User: The target is a general stress protein from Sporosarcina newyorkensis, possibly one domain of it. Where does this nanobody meet it?

Target: MHEIFTTEQWEDLLDQSNEVPILLMKHSSTCPISLAAFDAFQRVETDLPKYYLIVQKSRPLSREIEGDLQIRHESPQLFLMKNGNVVWQATHYSIREPAITHAIQEHYA

Starting nanobody: QVQLQESGGGLVQAGGSLRLSCAASGSIAEYARSGWYRQAPGKQREFVAISLPRRLLYAGSVKGRFTISRDNAKNTVYLQMNSLEPEDTAVYYCNVNQGVVEYWGQGTQVTVSA

Here is the predicted structure of the unmutated complex.
């Protein structure tokens, strides 16, 4: 999994999503719910690129992503993205390995 | 519920230009994402261009030739296509997203002759 910090990295992710679906997590590193979600995200086996940001470290980037996607910020929050669009998301306790795997199967072909 | 109607397709010679329009009916939130996709015979539908609130995205094959734009007052999305090539021949579909909900038009044919 790759941490992102900058607008340029976010733009690269958006461009990459035009070639393959990508996964992006907003992670709160001090929150037990977010730590459990991050562990579940790490355990998912997939060829899809996995990215995350740590909200406390990268709050301006987190706000820019909210503005671009027009999806209210949550933490933890996981996006599956294709072609610059979110095609599936989960937040909080819904971020579990079976849910992520199912979403990949529905949207990755 | 949003209904989308594309127009502006047709036959054009290589090197020519077309402008596609997508008129939306019903209510669209002003921050809805919008885009254009295309499908050539026997191929999967592919991404062409996306308009997000603060940035535009283009497929590599159309960068510098195609421009997406919109007129919020008319609830209309446009695709200006310049320097057209035979490989651009496809049915072009308009798309709007509101959150994870997608709305699609029925498509307009663009044919580029050599």
């Amino acid at each position: 999994m790759h941490e992102i910090f900058t607008t340029e990295q976010w733009e690269d992710l958006l461009d990459q999503s035009n070639e393959v679906p990508i996964l992006l997590m907003k992670h709160s590193s001090t929150c037990p719910i977010s730590l459990a979600a991050f562990d579940a995200f790490q355990r998912v086996e997939t060829d899809l690129p996995k990215y995350y940001l740590i909200v406390q470290k990268s709050r301006p980037l987190s706000r820019e992503i909210e503005g671009d996607l027009q999806i209210r910020h949550e933490s933890p929050q996981l996006f599956l993205m294709k072609n610059g669009n979110v095609v599936w998301q989960a937040t909080h306790y819904s971020i579990r390995e079976p849910a992520i795997t199912h979403a990949i199967q529905e949207h990755y072909a | 519920q949003v209904q989308l109607q594309e127009s502006g397709g047709g036959l054009v010679q290589a090197g020519g230009s077309l402008r596609l329009s997508c008129a939306a009916s019903g209510s669209i939130a002003e921050y809805a994402r919008s885009g254009w996709y295309r499908q050539a015979p026997g191929k999967q539908r592919e991404f062409v261009a996306i308009s997000l609130p603060r940035r535009l995205l283009y497929a590599g094959s159309v960068k510098g030739r195609f421009t997406i734009s919109r007129d919020n007052a008319k609830n209309t999305v446009y695709l200006q296509m310049n320097s057209l090539e035979p490989e651009d021949t496809a049915v072009y579909y308009c798309n709007v997203n509101q959150g994870v909900v997608e709305y699609w038009g029925q498509g307009t044919q663009v044919t580029v002759s050599a």

Expert: The target's site includes helices bearing L14 and the acidic E11, D15, E64 and D68, loops at Q70 and G84, and a strand from N85 to Q89. Numbering is sequential along each chain, not an antibody scheme. All structures and binding outcomes here are computed predictions, not measurements. Each variant is compared with the template, the best design so far.

User: What does N95Y do in the binder's CDR3?

Expert: It comes out level in the prediction, so the template stays. Tyrosine rests against target N85, which asparagine only grazed, and binder Y37 gains a hydrogen bond to target N83, without net benefit.

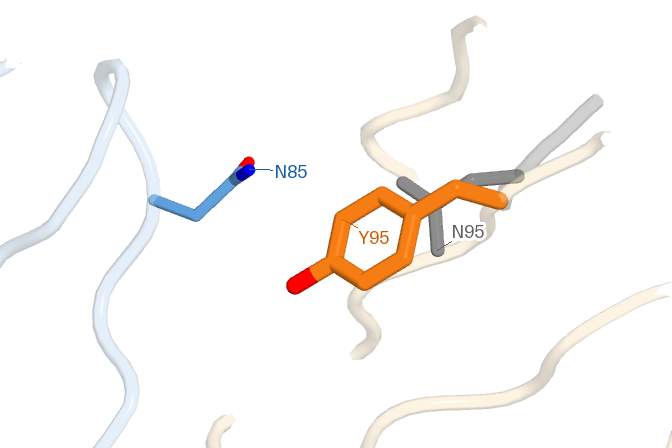
N95Y beside target N85, with the old side chain gray, the new one orange and target residues blue. Each close-up shows one of several predicted models, with close polar atoms joined by dashes; the description keeps to bonds found in a majority of the models.

User: What about A32P in CDR1 with L52M in CDR2?

Expert: The pair is strongly favored by the calculation and becomes the template. Proline meets target Q70, where alanine had no stable contact, and position 52 moves from target L14 to D68. The pose shifts: binder R33 reaches target L69, Q70 and the D68 backbone, while binder Y31 and P53 leave Q70 and D68, respectively. Proline may stiffen the loop, but neither change can be credited alone.

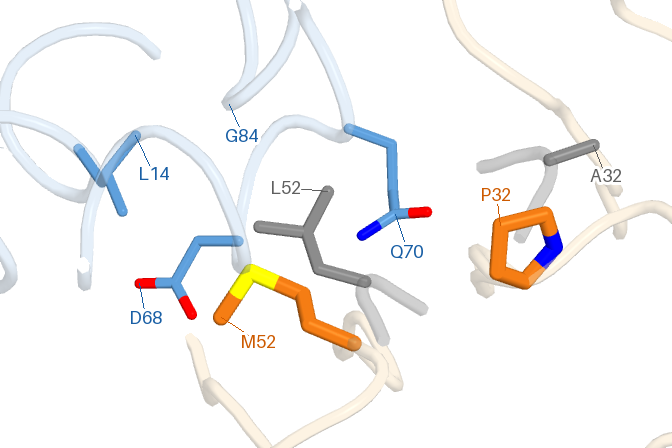
A32P and L52M with target L14, D68, Q70 and G84.

User: And Q98R in CDR3?

Expert: The change is computed to be neutral and is not kept. Glutamine had no lasting contact, and arginine only brushes target Q70.

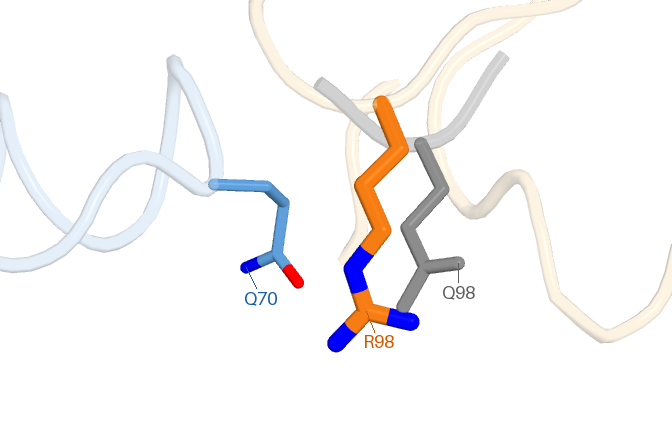
Q98R near target Q70.

User: How does P32T fare with I50T in CDR2?

Expert: This variant comes out behind in the prediction. Position 32 loses target Q70, and position 50 trades packing against target G84 for faint contact with N83 and N85. The pose shifts, and binder R33 bonds to the target backbone at L69 instead of D68 and G84. Either change could be responsible.

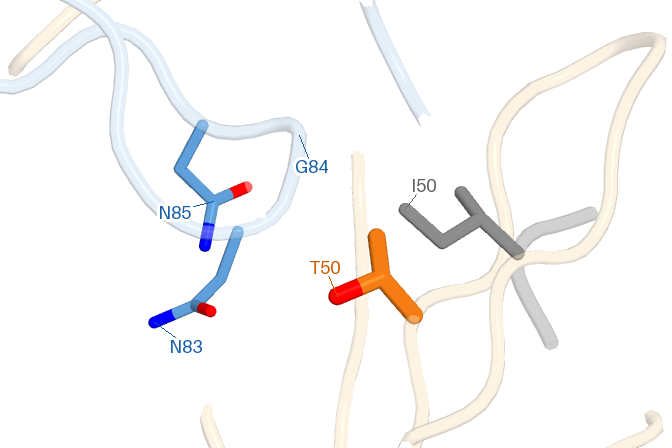
I50T with target N83, G84 and N85.

User: What happens with R55P in CDR2?

Expert: The calculation strongly disfavors it. Arginine formed salt bridges with target E11, E64 and D68, whereas the proline variant cannot be placed reliably. Losing the positive charge at this acidic patch probably matters, and proline may also distort the loop.

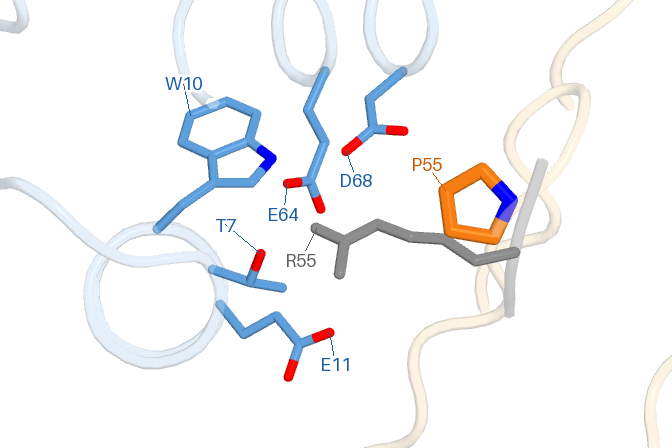
R55P with target E11, E64 and D68.

User: And L57R in CDR2 with G99I in CDR3?

Expert: Together they fall far behind in the prediction. Leucine lay against target E11 and L14, and glycine skimmed target L69, Q70 and I71. The variant's pose is too uncertain for contacts to show which change is at fault.

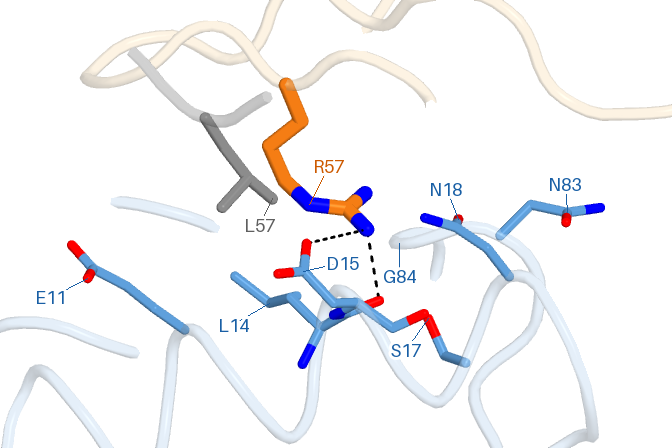
L57R with target E11, L14 and D15.

User: What does R33S do in CDR1?

Expert: It is computed to be unfavorable. Arginine hydrogen-bonded to target N85 and the backbone of D68 and G84, while lying along L69 and Q70. Serine only grazes D68 and seems too short to span that gap.

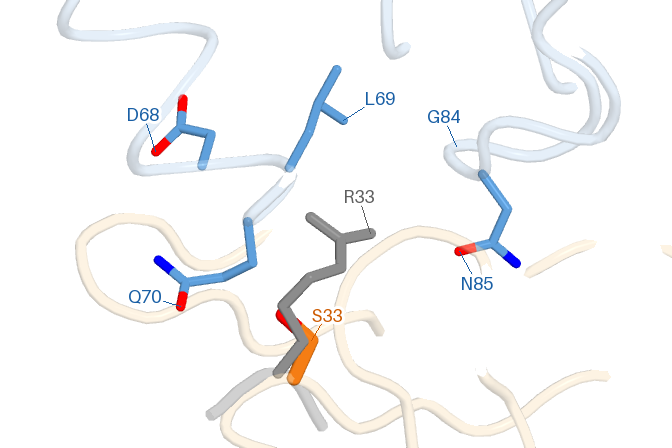
R33S with target D68, L69, Q70, G84 and N85.

User: How about E102Q in CDR3?

Expert: It comes out ahead in the prediction and joins the template. Glutamate had no persistent contact, but glutamine sits against target N85 and hydrogen-bonds to it. Binder V100 also settles onto target V87 and W88. A neutral amide, able to donate as well as accept hydrogen bonds, may suit this strand better than a negative charge.

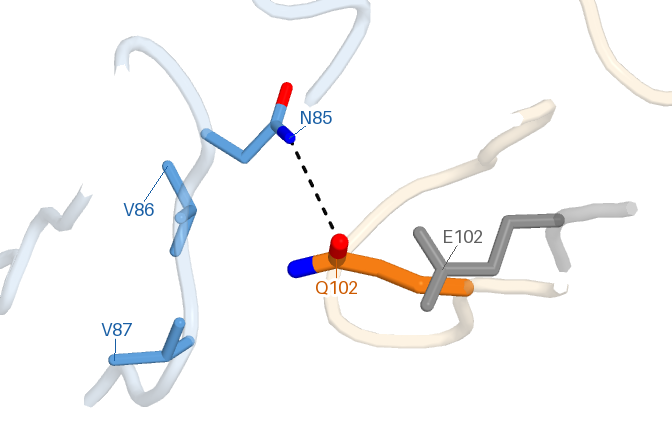
E102Q with target N85, V86 and V87.

User: What about P32F?

Expert: That change is heavily disfavored by the calculation. Phenylalanine touches target Q70 as proline did, but binder V100 loses target V87 and W88. The larger ring or freer backbone may disturb how CDR3 sits.

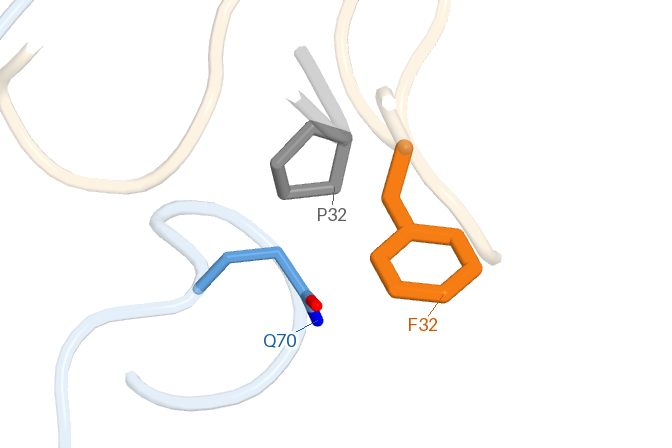
P32F beside target Q70.

User: And R54Y in CDR2?

Expert: The prediction puts it behind the template. Tyrosine reaches target G67, where arginine had no steady partner, and binder R33 regains target Q70. However, binder V100 again leaves target V87 and W88, which may outweigh those gains.

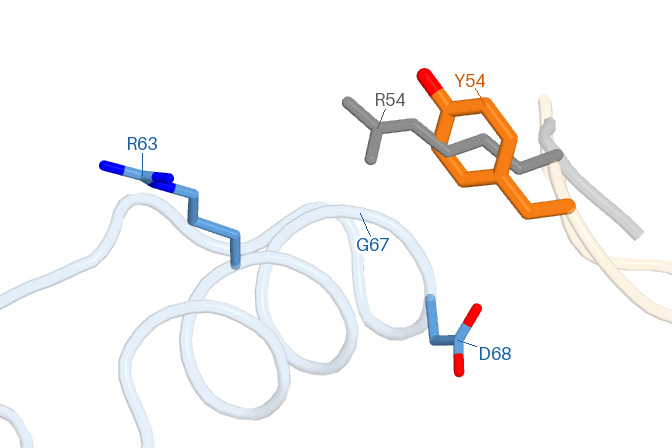
R54Y with target R63, G67 and D68.

User: How does M52H fare?

Expert: It is computed to be highly unfavorable. Methionine leaned on target D68, while histidine turns to L14 and hydrogen-bonds to the G84 backbone. Binder R33 exchanges its bonds to the D68 and G84 backbone for L69, and binder R45 loses its backbone bond to target N83. Histidine may be competing with R33 for G84.

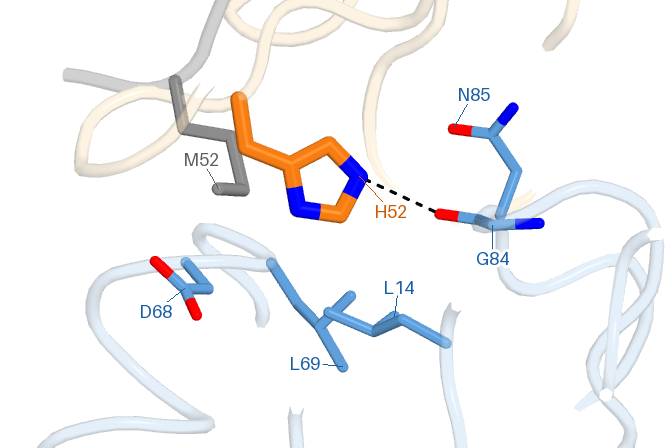
M52H with target L14, D68, L69 and G84.

User: What does L57Y do?

Expert: The calculation favors it, and it is carried into the template. Leucine touched only target L14. Tyrosine covers E11, L14 and D15, hydrogen-bonding to D15 and the E11 backbone. A broad ring with a polar tip appears well matched to this partly greasy, partly acidic helix.

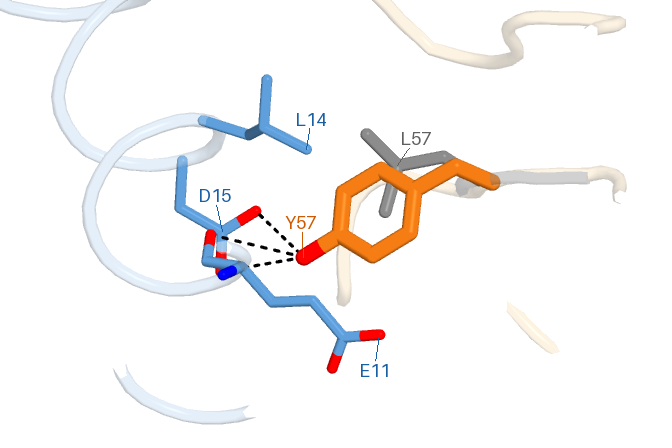
L57Y with target E11, L14 and D15.

User: And G99W?

Expert: This variant lands far behind in the prediction. Glycine lightly brushed target I71 and V86, whereas tryptophan spreads over I71 and V86 through Q89. Yet binder V100 loses V87 and W88, and binder Q102 loses its hydrogen bond to target N85. The bulky ring seems to displace more useful contacts.

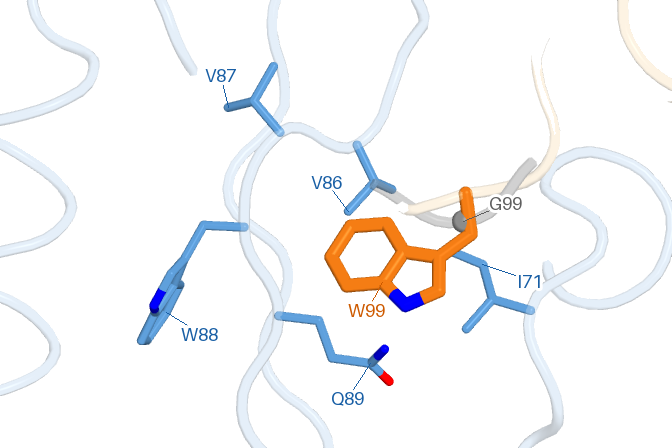
G99W with target I71 and V86 through Q89.

User: What about R33F?

Expert: It is strongly disfavored by the calculation. Arginine linked target D68, G84 and N85, and no dependable pose emerges with phenylalanine. Its ring cannot supply those hydrogen bonds and may fit the space poorly.

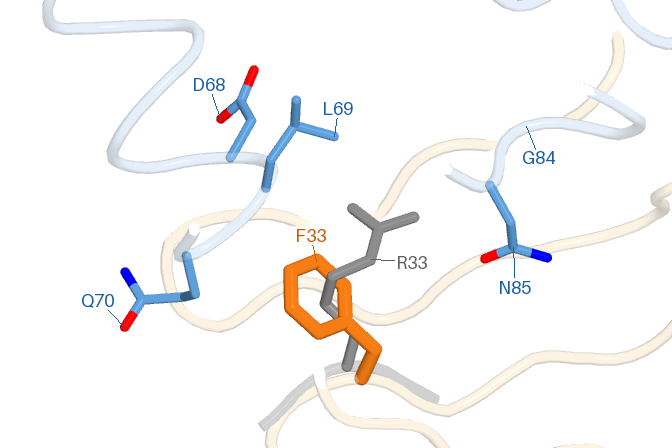
R33F with target D68, G84 and N85.

User: How does I50F do?

Expert: The change is computed to be unfavorable. Both side chains rest on target G84, and binder Y37 even gains a hydrogen bond to the target's N83 backbone. The contacts do not explain this result.

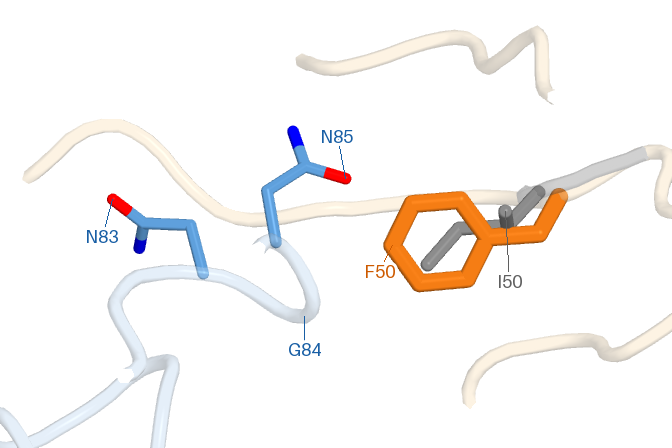
I50F with target N83, G84 and N85.

User: What does R54Y do now that the template carries Y57?

Expert: Here it comes out about even in the prediction and is not adopted. Arginine already contacts target G67 in this template, and tyrosine does the same, without dislodging binder V100. A change's effect can evidently depend on the surrounding sequence.

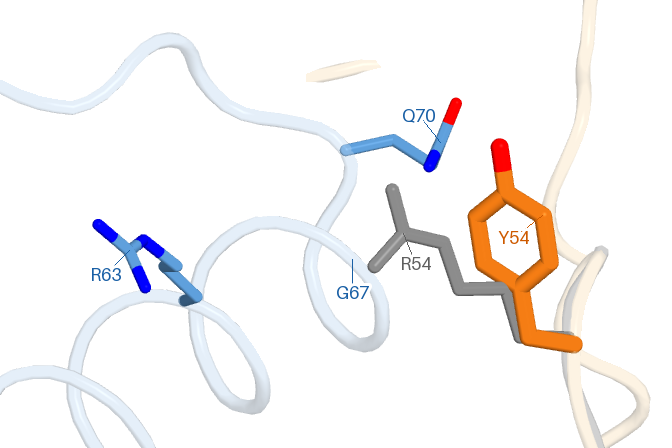
R54Y with target R63, G67 and Q70.

User: And R54G with Y57R?

Expert: The calculation disfavors the pair. Glycine gives up target G67. Arginine keeps target L14 and replaces tyrosine's hydrogen bonds and packing at E11 and D15 with salt bridges. Binder Y37 and Q102 gain bonds to the target backbone, but framework R45, E46 and F47 lose target N83, N18 and L14, respectively. The salt bridges apparently do not cover the losses, though the two changes cannot be separated.

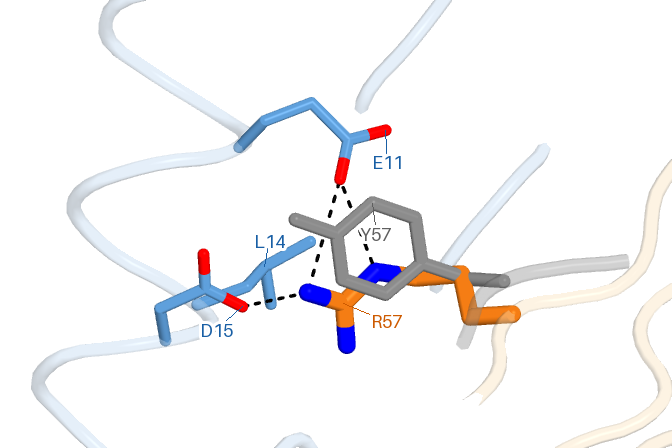
Y57R with target E11, L14 and D15.

User: What about R33K with Y57F?

Expert: They come out far behind in the prediction. Lysine retains target L69, G84 and N85 but misses the D68 backbone. Phenylalanine still covers target E11, L14 and D15, without tyrosine's hydrogen bonds, and binder R54 leaves target G67. The lost hydrogen bonds are a plausible cause, with each change's share unknown.

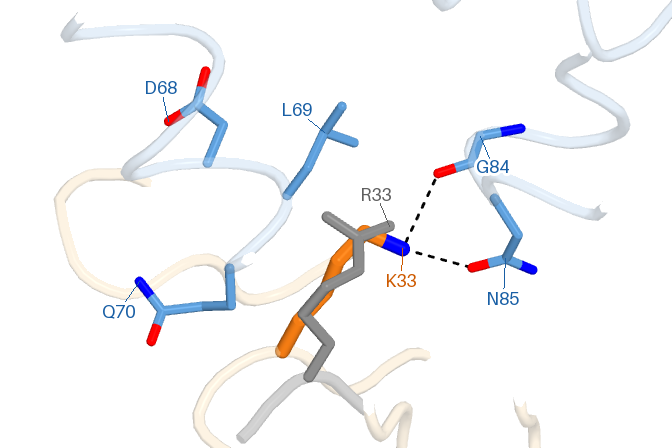
R33K with target D68, L69, G84 and N85.

User: Which design is best overall?

Expert: The template carrying A32P, L52M, L57Y and E102Q is far ahead of the start in the prediction, with a confidently modelled interface.

Its sequence: QVQLQESGGGLVQAGGSLRLSCAASGSIAEYPRSGWYRQAPGKQREFVAISMPRRLYYAGSVKGRFTISRDNAKNTVYLQMNSLEPEDTAVYYCNVNQGVVQYWGQGTQVTVSA

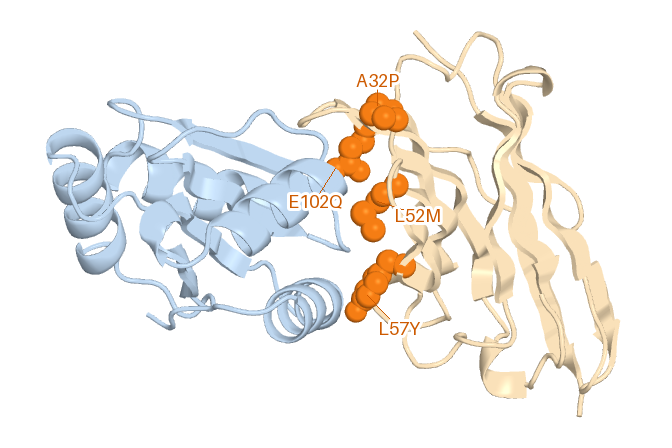
The whole complex, target pale blue and binder pale orange, with A32P, L52M, L57Y and E102Q as orange spheres.

User: What does this target want from a binder?

Expert: The predictions favor arginine at binder position 33, long enough to bridge target D68, G84 and N85, and at 55, countering the acidic E11, E64 and D68. They favor tyrosine at 57 for packing and hydrogen bonding along the helix, and a neutral amide at 102 facing target N85. Nonpolar binder residues support these: P32 on target Q70, I50 on G84, M52 on D68, V100 on the strand, and framework F47 across L14, N18 and N83.

The calculations argue against replacing R33 or R55, putting rings at 32, 50 or 52, or adding bulk at 99. Extra contact is not favored when it disrupts the hydrogen bonds of R33 or pulls V100 off the target's strand.